The target is a universal stress protein from Sporolactobacillus.

Target sequence: MSETLSHTINENGEITYRNILIAVDESKEAAKAFEAAVNLARKYDAHLLIVSFLNTGSLEALRTFTPQIHNMRAEVANRVNIFKKEAQNQGVKSVSVFTGEDSPASAIIEKVIPQYHCDLIVCGAMGTTKLDRFLIGIGSQSSYMARLAPCSVLIVR

Starting minibinder: MSYEWKKLDVDLSALADLGLDPDDFELVYSVDGDDNVYVEFGAKSPDIDLADYQYFYLQDDDEAELWIKNKKKGTDRTYTFSKAALLALQ

Backbone model:
Amino acid sequence: MSETLSHTINENGEITYRNILIAVDESKEAAKAFEAAVNLARKYDAHLLIVSFLNTGSLEALRTFTPQIHNMRAEVANRVNIFKKEAQNQGVKSVSVFTGEDSPASAIIEKVIPQYHCDLIVCGAMGTTKLDRFLIGIGSQSSYMARLAPCSVLIVR
Amino acid sequence: MSYEWKKLDVDLSALADLGLDPDDFELVYSVDGDDNVYVEFGAKSPDIDLADYQYFYLQDDDEAELWIKNKKKGTDRTYTFSKAALLALQ
Repeated sequence: MSETLSHTINENGEITYRNILIAVDESKEAAKAFEAAVNLARKYDAHLLIVSFLNTGSLEALRTFTPQIHNMRAEVANRVNIFKKEAQNQGVKSVSVFTGEDSPASAIIEKVIPQYHCDLIVCGAMGTTKLDRFLIGIGSQSSYMARLAPCSVLIVR
Repeated sequence: MSYEWKKLDVDLSALADLGLDPDDFELVYSVDGDDNVYVEFGAKSPDIDLADYQYFYLQDDDEAELWIKNKKKGTDRTYTFSKAALLALQ
């Protein structure tokens, strides 16, 4: 029967994943993690949820100019939409995007995982690109997710 | 990149439950050349401080969802939109 304790099991007794979350940015680590998530989503015919976050805690000057913050938020959303199109081009049939600000691990655990019943979270290791300042918390966020998420976590190196 | 933001005619009275004055805000949307829809609430003045709030945007093929949370109070509100309806406003 089931060979694992807490996962969906197919007719061959194998662990499967139905709802896969992938956290993305512009780093090489995120690109590798994204390709892994796409491959898994195709393999399991799973729903792929693509997420990215903007850290606004250091953008105090922009909080007084609302049009600028709207455009920054839209650029993060556009980034996930580019990843969505790429996943669809690679054959993933069911894709959603999620964007937000600050505290990405708490948003994932509190809102995204319950709403989409995510059973696998894919993250990259800490990136070394010029975007590392926006994503400096990904390494710590990946560690936080691995400790506290109620589902499996894959950290791609 | 530059986005053209348009006002959505939506009842904003629920923002009061988050501690926001509805008269200070509007819901706005933008559509890009690939028919991606972006929905957000917008402050009418740069003086309005949103540091205590989180914005979450979710979109699939059919719907867009804007979830707004007051981080200190833990209260939240959700606005859900049909993508087809928003595209028809163009």

Every structure and outcome described here is a computed prediction, and none has been measured in an experiment.

What happens when the binder takes the swaps E40L and E65P together? Predicted affinity stays about the same, so the starting design remains the current lead. On the binder's second strand, Leu40 still lies against the target's His70 and Arg73, but lacks the glutamate's hydrogen bond to the former and salt bridge to the latter. On the fourth strand, Pro65 gives up a salt bridge to target Lys111 and a hydrogen bond to Gln115. These polar links seem dispensable here, although new hydrogen bonds to target Ser106 and Thr99 may compensate.

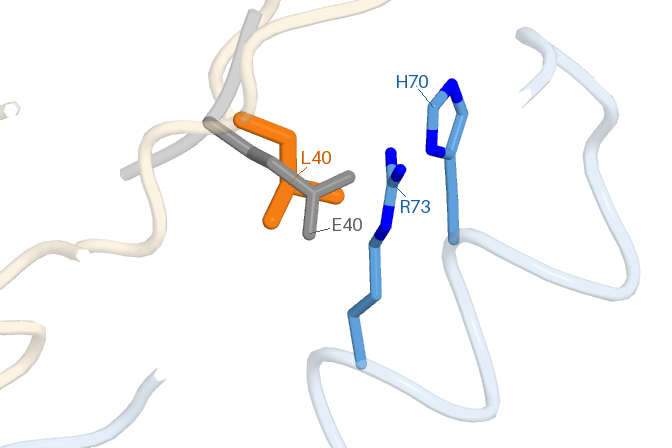
E40L beside target His70 and Arg73, with the old side chain in gray, the new one in orange and target residues in blue. Dashes in these pictures mark polar contacts in a single prediction; the text follows the consensus of the predictions, so the two can differ.

How does D32G, in the binder's first strand, fare? This mutant is a poorer predicted binder and is dropped. Asp32 only grazes target Asn78, yet with glycine there the binder can no longer be placed reliably on the target. So faint a contact hardly explains the result. Glycine is flexible and generally unfavorable in strands, so it may unsettle the binder's own sheet.

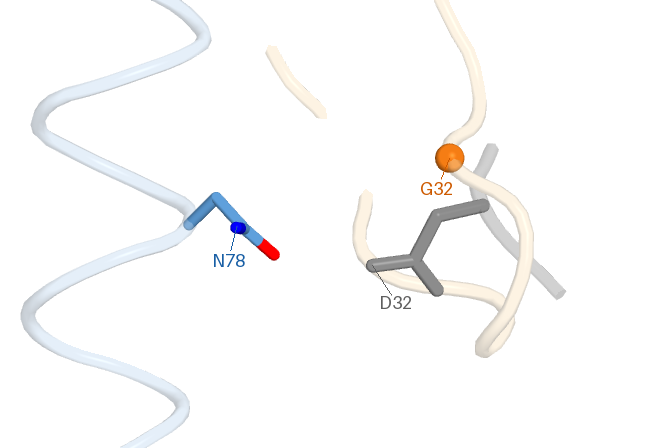
The site of D32G, with target Asn78.

What does E65Y do on its own? The swap is predicted to be harmless but no help, and is not kept. Tyrosine trades the glutamate's bonds to target Lys111 and Gln115 for glancing contact with Gln115 and Tyr116. The binder also shifts, and its Phe56 and Leu58 part from target Phe98 and Tyr116, respectively. As with proline, the design appears to manage without a negative charge at position 65.

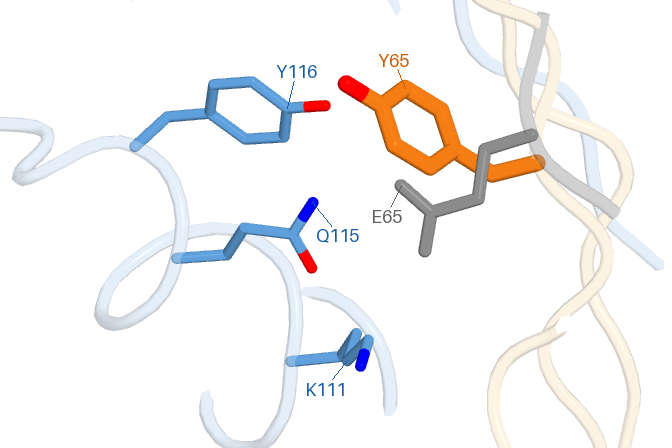
E65Y shown with target Lys111, Gln115 and Tyr116.

And Q54Y, on the binder's third strand? The modelled interface is about as good as before, so the current lead stands. Gln54 skims the target's Glu101, Asp102 and Ser103, whereas the larger tyrosine rests against Ser103 and Ser106. Laying a ring over small polar side chains probably buries too little hydrophobic surface to matter.

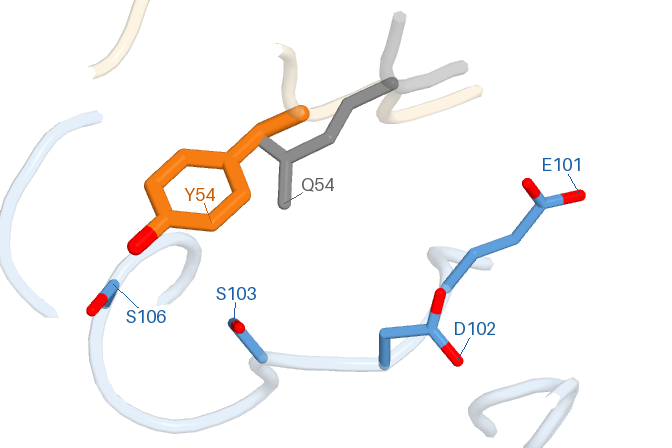
Q54Y near target Glu101, Asp102, Ser103 and Ser106.

What follows from M1Q, at the binder's N-terminus? Predicted affinity hardly moves, and methionine stays. Both side chains lean on target Glu75, which suggests that this contact from the end of the chain has little preference between a greasy group and a polar one.

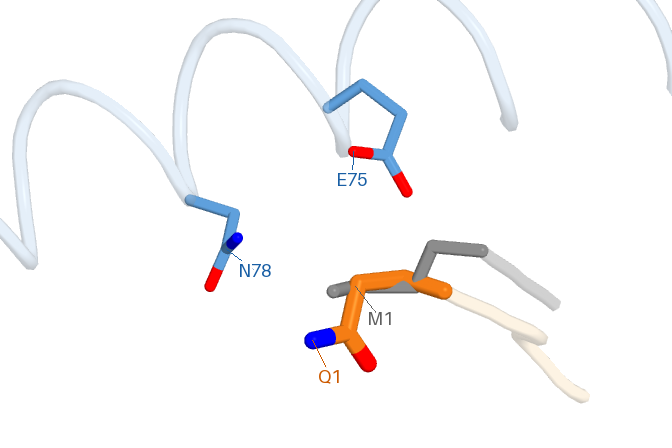
M1Q with target Glu75 and Asn78.

How does the design respond to F41L, in its second strand? The mutant is a comparable predicted binder and is not carried forward. Phe41 only brushes target His70 and Arg73, while Leu41 meets Phe65 in a target loop, and binder Phe56 gains contact with target Thr99. Leucine is a natural hydrophobic partner for a phenyl ring, but the added contacts bring no clear benefit.

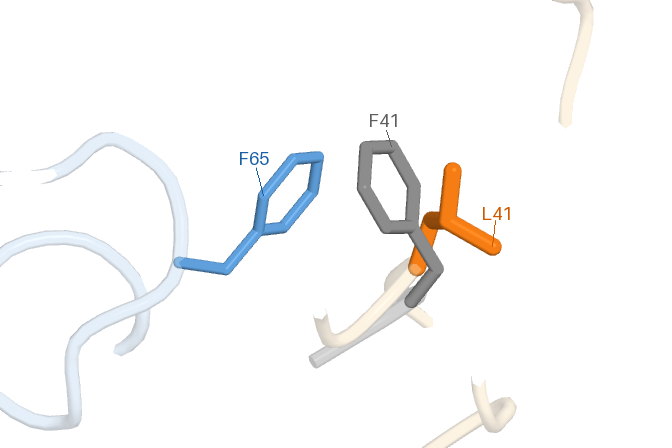
F41L alongside target Phe65.

What comes of pairing F56Y with Q59R on the third strand? Together they are predicted to be neutral, leaving the current lead in place. Tyr56 keeps the phenylalanine's contacts with target Phe98, Gly100 and Ala107 and adds Phe53. Arg59 preserves the backbone hydrogen bond to target Val97, reaches Ala77 and hydrogen-bonds to Thr99. Meanwhile, binder Glu40 loses its salt bridge to target Arg73, and binder Asn36 leaves target Asn81. Gains and losses may cancel, though neither swap is tested alone.

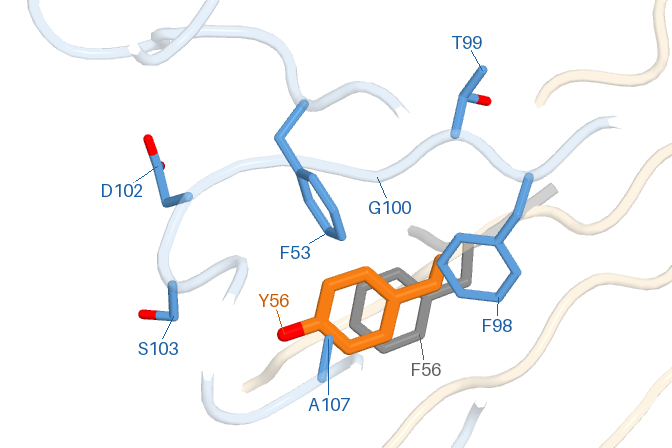
F56Y among target Phe53, Phe98, Thr99, Gly100, Asp102, Ser103 and Ala107.

Where does I48L, in a binder loop, leave things? Modelled binding is essentially unchanged, and isoleucine is retained. Neither of these similar side chains makes lasting contact with the target. Binder Tyr55 picks up hydrogen bonds to target Arg73 and Glu101, with no evident payoff.

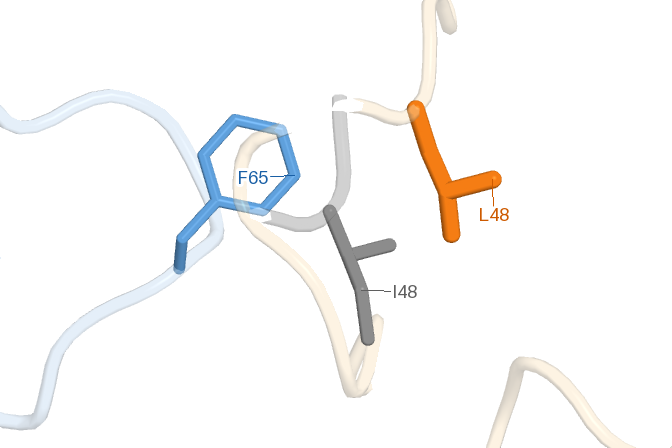
I48L, with target Phe65 in view.

What about E40D combined with Y55N? The modelled interface improves, and this mutant becomes the current lead. Asp40 does everything the glutamate did, hydrogen-bonding to target His70 and forming a salt bridge with Arg73 while touching both. On the third strand, Tyr55 lay against target Arg73 and Glu101, whereas the smaller Asn55 hydrogen-bonds to Arg73. Binder Tyr57 also gains contact with target Thr99. Shorter polar side chains may fit more neatly around the arginine, but the credit belongs to the pair.

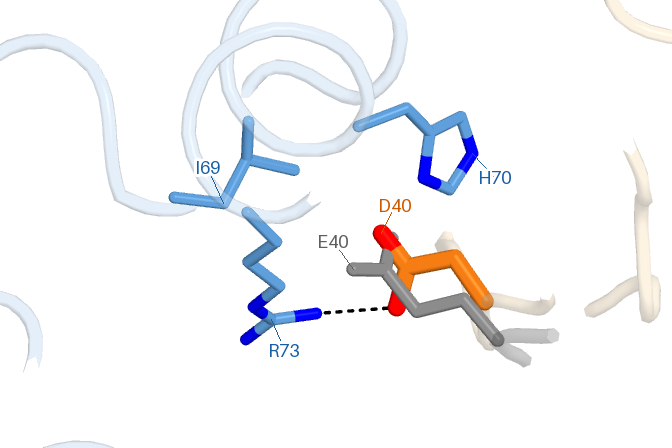
E40D next to target Ile69, His70 and Arg73.

What is the effect of L58F, on the third strand? Predicted affinity increases, so the swap joins E40D and Y55N in the current lead. Leu58 contacts target Phe98 and Tyr116, and phenylalanine keeps both while extending to Leu49 and Ser96. The broader ring probably fills this largely hydrophobic patch more fully. Elsewhere, binder Trp67 meets target Gln115, and binder Asp76 forms a salt bridge with target Lys111.

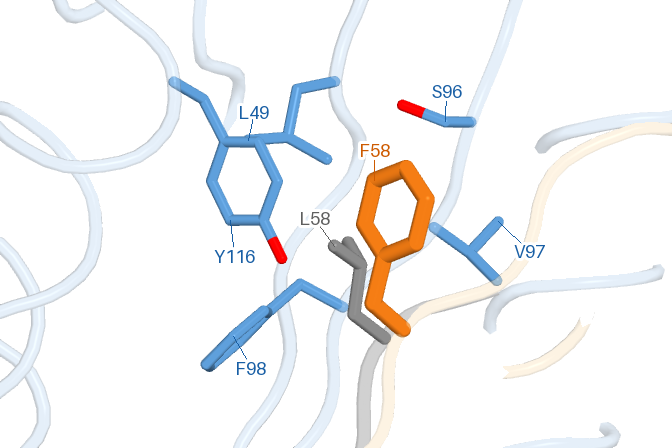
L58F with target Leu49, Ser96, Val97, Phe98 and Tyr116.

How does D60E, in the loop after that strand, turn out? It is predicted to be harmful and is discarded. Asp60 sits against target Ser96 and makes a backbone hydrogen bond with Lys84, but Glu60 holds no stable contact. The links from binder Trp67 to target Gln115 and from binder Asp76 to target Lys111 vanish too. Since the charge is the same, the extra length is the likely problem.

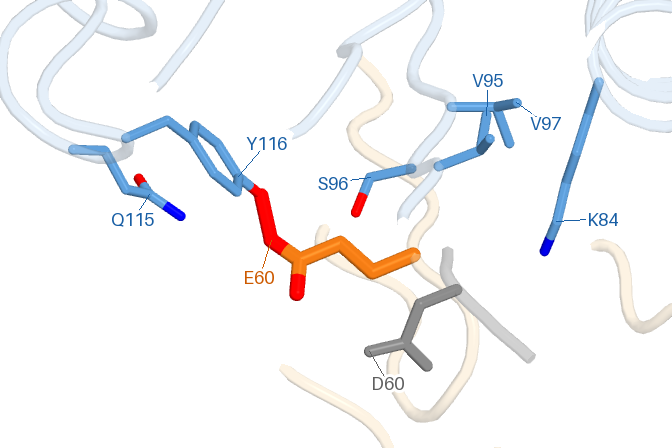
D60E shown with target Lys84, Val95, Ser96, Val97, Gln115 and Tyr116.

What if V28T and Q59W are made together? The modelled interface deteriorates sharply, and neither is kept. On the first strand, Val28 rests on target His70, which the more polar threonine scarcely reaches. Trp59 retains the glutamine's backbone bond and contact with target Val97 and spreads onto Ala77, Val80 and Thr99. However, binder Tyr38 loses its hold on target Asn78, and binder Asn55 no longer nestles against target Arg73. Arginine was tolerated at position 59 in an earlier pair, so the rigid bulk of tryptophan may be at fault, but so may the weakened His70 contact.

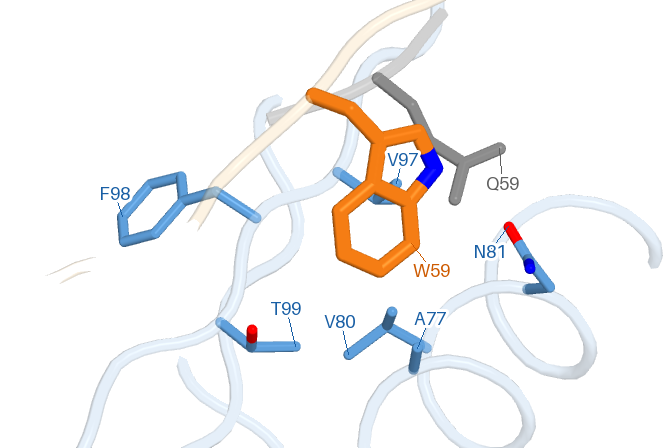
Q59W among target Ala77, Val80, Asn81, Val97, Phe98 and Thr99.

How do D40W and D76V fare as a pair? The mutant is a far poorer predicted binder, so the current lead is unchanged. Trp40 still touches target His70 and Arg73, but without the aspartate's hydrogen bond and salt bridge. On the fifth strand, Val76 cannot replace the salt bridge to target Lys111. Leucine at position 40 shed the same bonds without a net penalty in an earlier pair, so their loss alone is an unlikely explanation. Tryptophan's size, the missing charge at position 76, or both could be responsible.

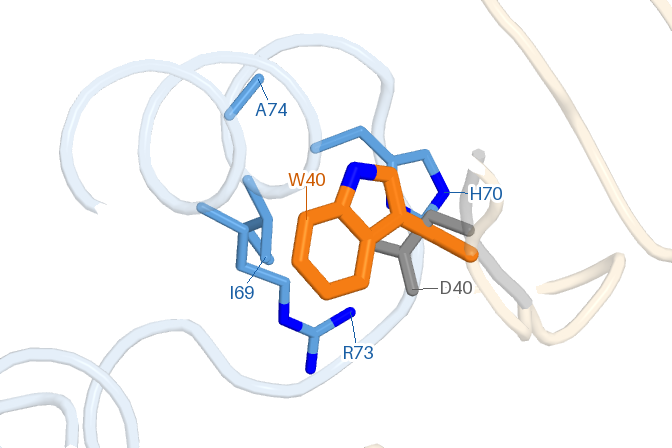
D40W beside target Ile69, His70, Arg73 and Ala74.

What does G42E, on the second strand, bring? Predicted affinity is much the same, and glycine stays. The glutamate settles against target His70, which Gly42 only just reaches, and binder Phe41 and Leu50 gain contacts with target Phe65 and Thr64, respectively. Losses elsewhere, including the hydrogen bond from binder Tyr38 to target Asn78, may offset this.

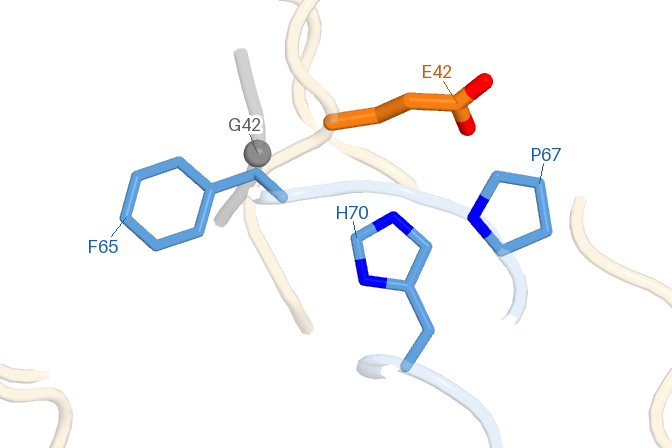
G42E with target Phe65, Pro67 and His70.

And what of T78K, on the binder's fifth strand? The swap is predicted to be helpful and enters the current lead. Neither threonine nor lysine contacts the target consistently, and the changes elsewhere are losses: binder Asp40 sits less closely against target Arg73, and binder Ala43 drops a backbone hydrogen bond to target Thr66. The contacts do not explain this gain.

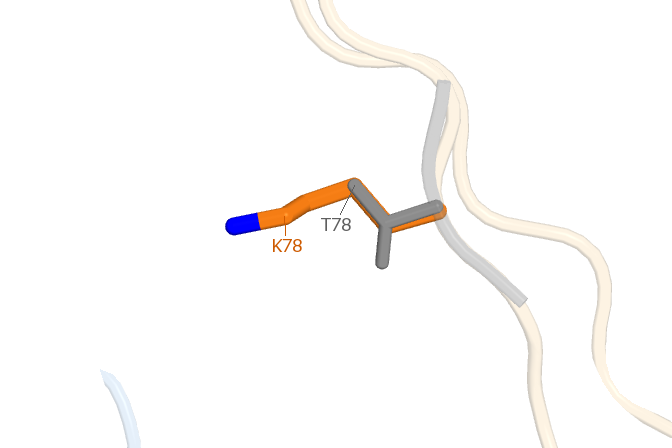
T78K, with no target residue near enough to be drawn.

The best design overall carries E40D, Y55N, L58F and T78K. It is a far better predicted binder than the starting design, and its interface is modelled with confidence.

Final sequence: MSYEWKKLDVDLSALADLGLDPDDFELVYSVDGDDNVYVDFGAKSPDIDLADYQNFYFQDDDEAELWIKNKKKGTDRKYTFSKAALLALQ

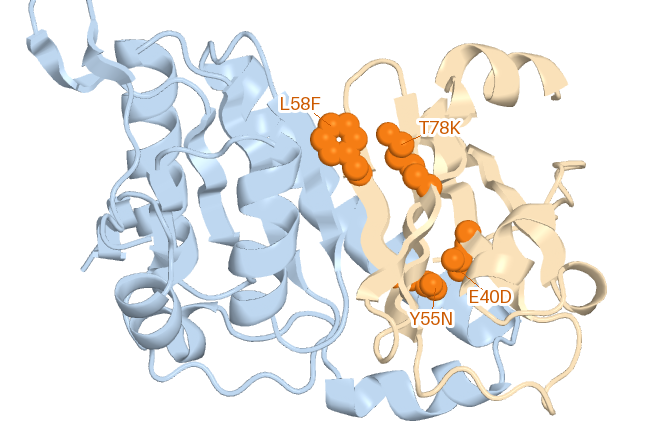
The whole final complex, with the target in pale blue, the binder in pale orange and side chains that differ from the start as orange spheres.

What, then, does this target want from a binder? The predictions favor a strand that pairs with the target's own, through backbone hydrogen bonds from binder Tyr57 to target Thr99 and from binder Gln59 to target Val97. Aromatic side chains suit this strand. Binder Phe56 covers target Phe98 and Gly100, while phenylalanine at position 58, the clearest single gain at the interface, reaches target Leu49, Ser96 and Tyr116.

Along the target's helix, the favored design places the binder's aromatic Tyr3, Trp5 and Tyr38 around target Ala74, and its hydrophobic Val28 against target His70. Near target Arg73, the predictions prefer the compact polar pair of binder Asp40 and Asn55. Acidic binder residues Asp61 and Asp76 meet target Lys84 and Lys111, respectively, and binder Trp67 lies against target Lys111 and Gln115, though none of these is tested alone. Binder positions 1, 41, 42, 48, 54 and 65 tolerate the swaps tried without benefiting.

The predictions argue against glycine at binder position 32 and against lengthening Asp60. They also caution against tryptophan at position 40 or 59 and against giving up Val28 or Asp76, although those swaps were seen only in pairs. Overall, they favor side chains sized to their site over those that merely touch more of the target.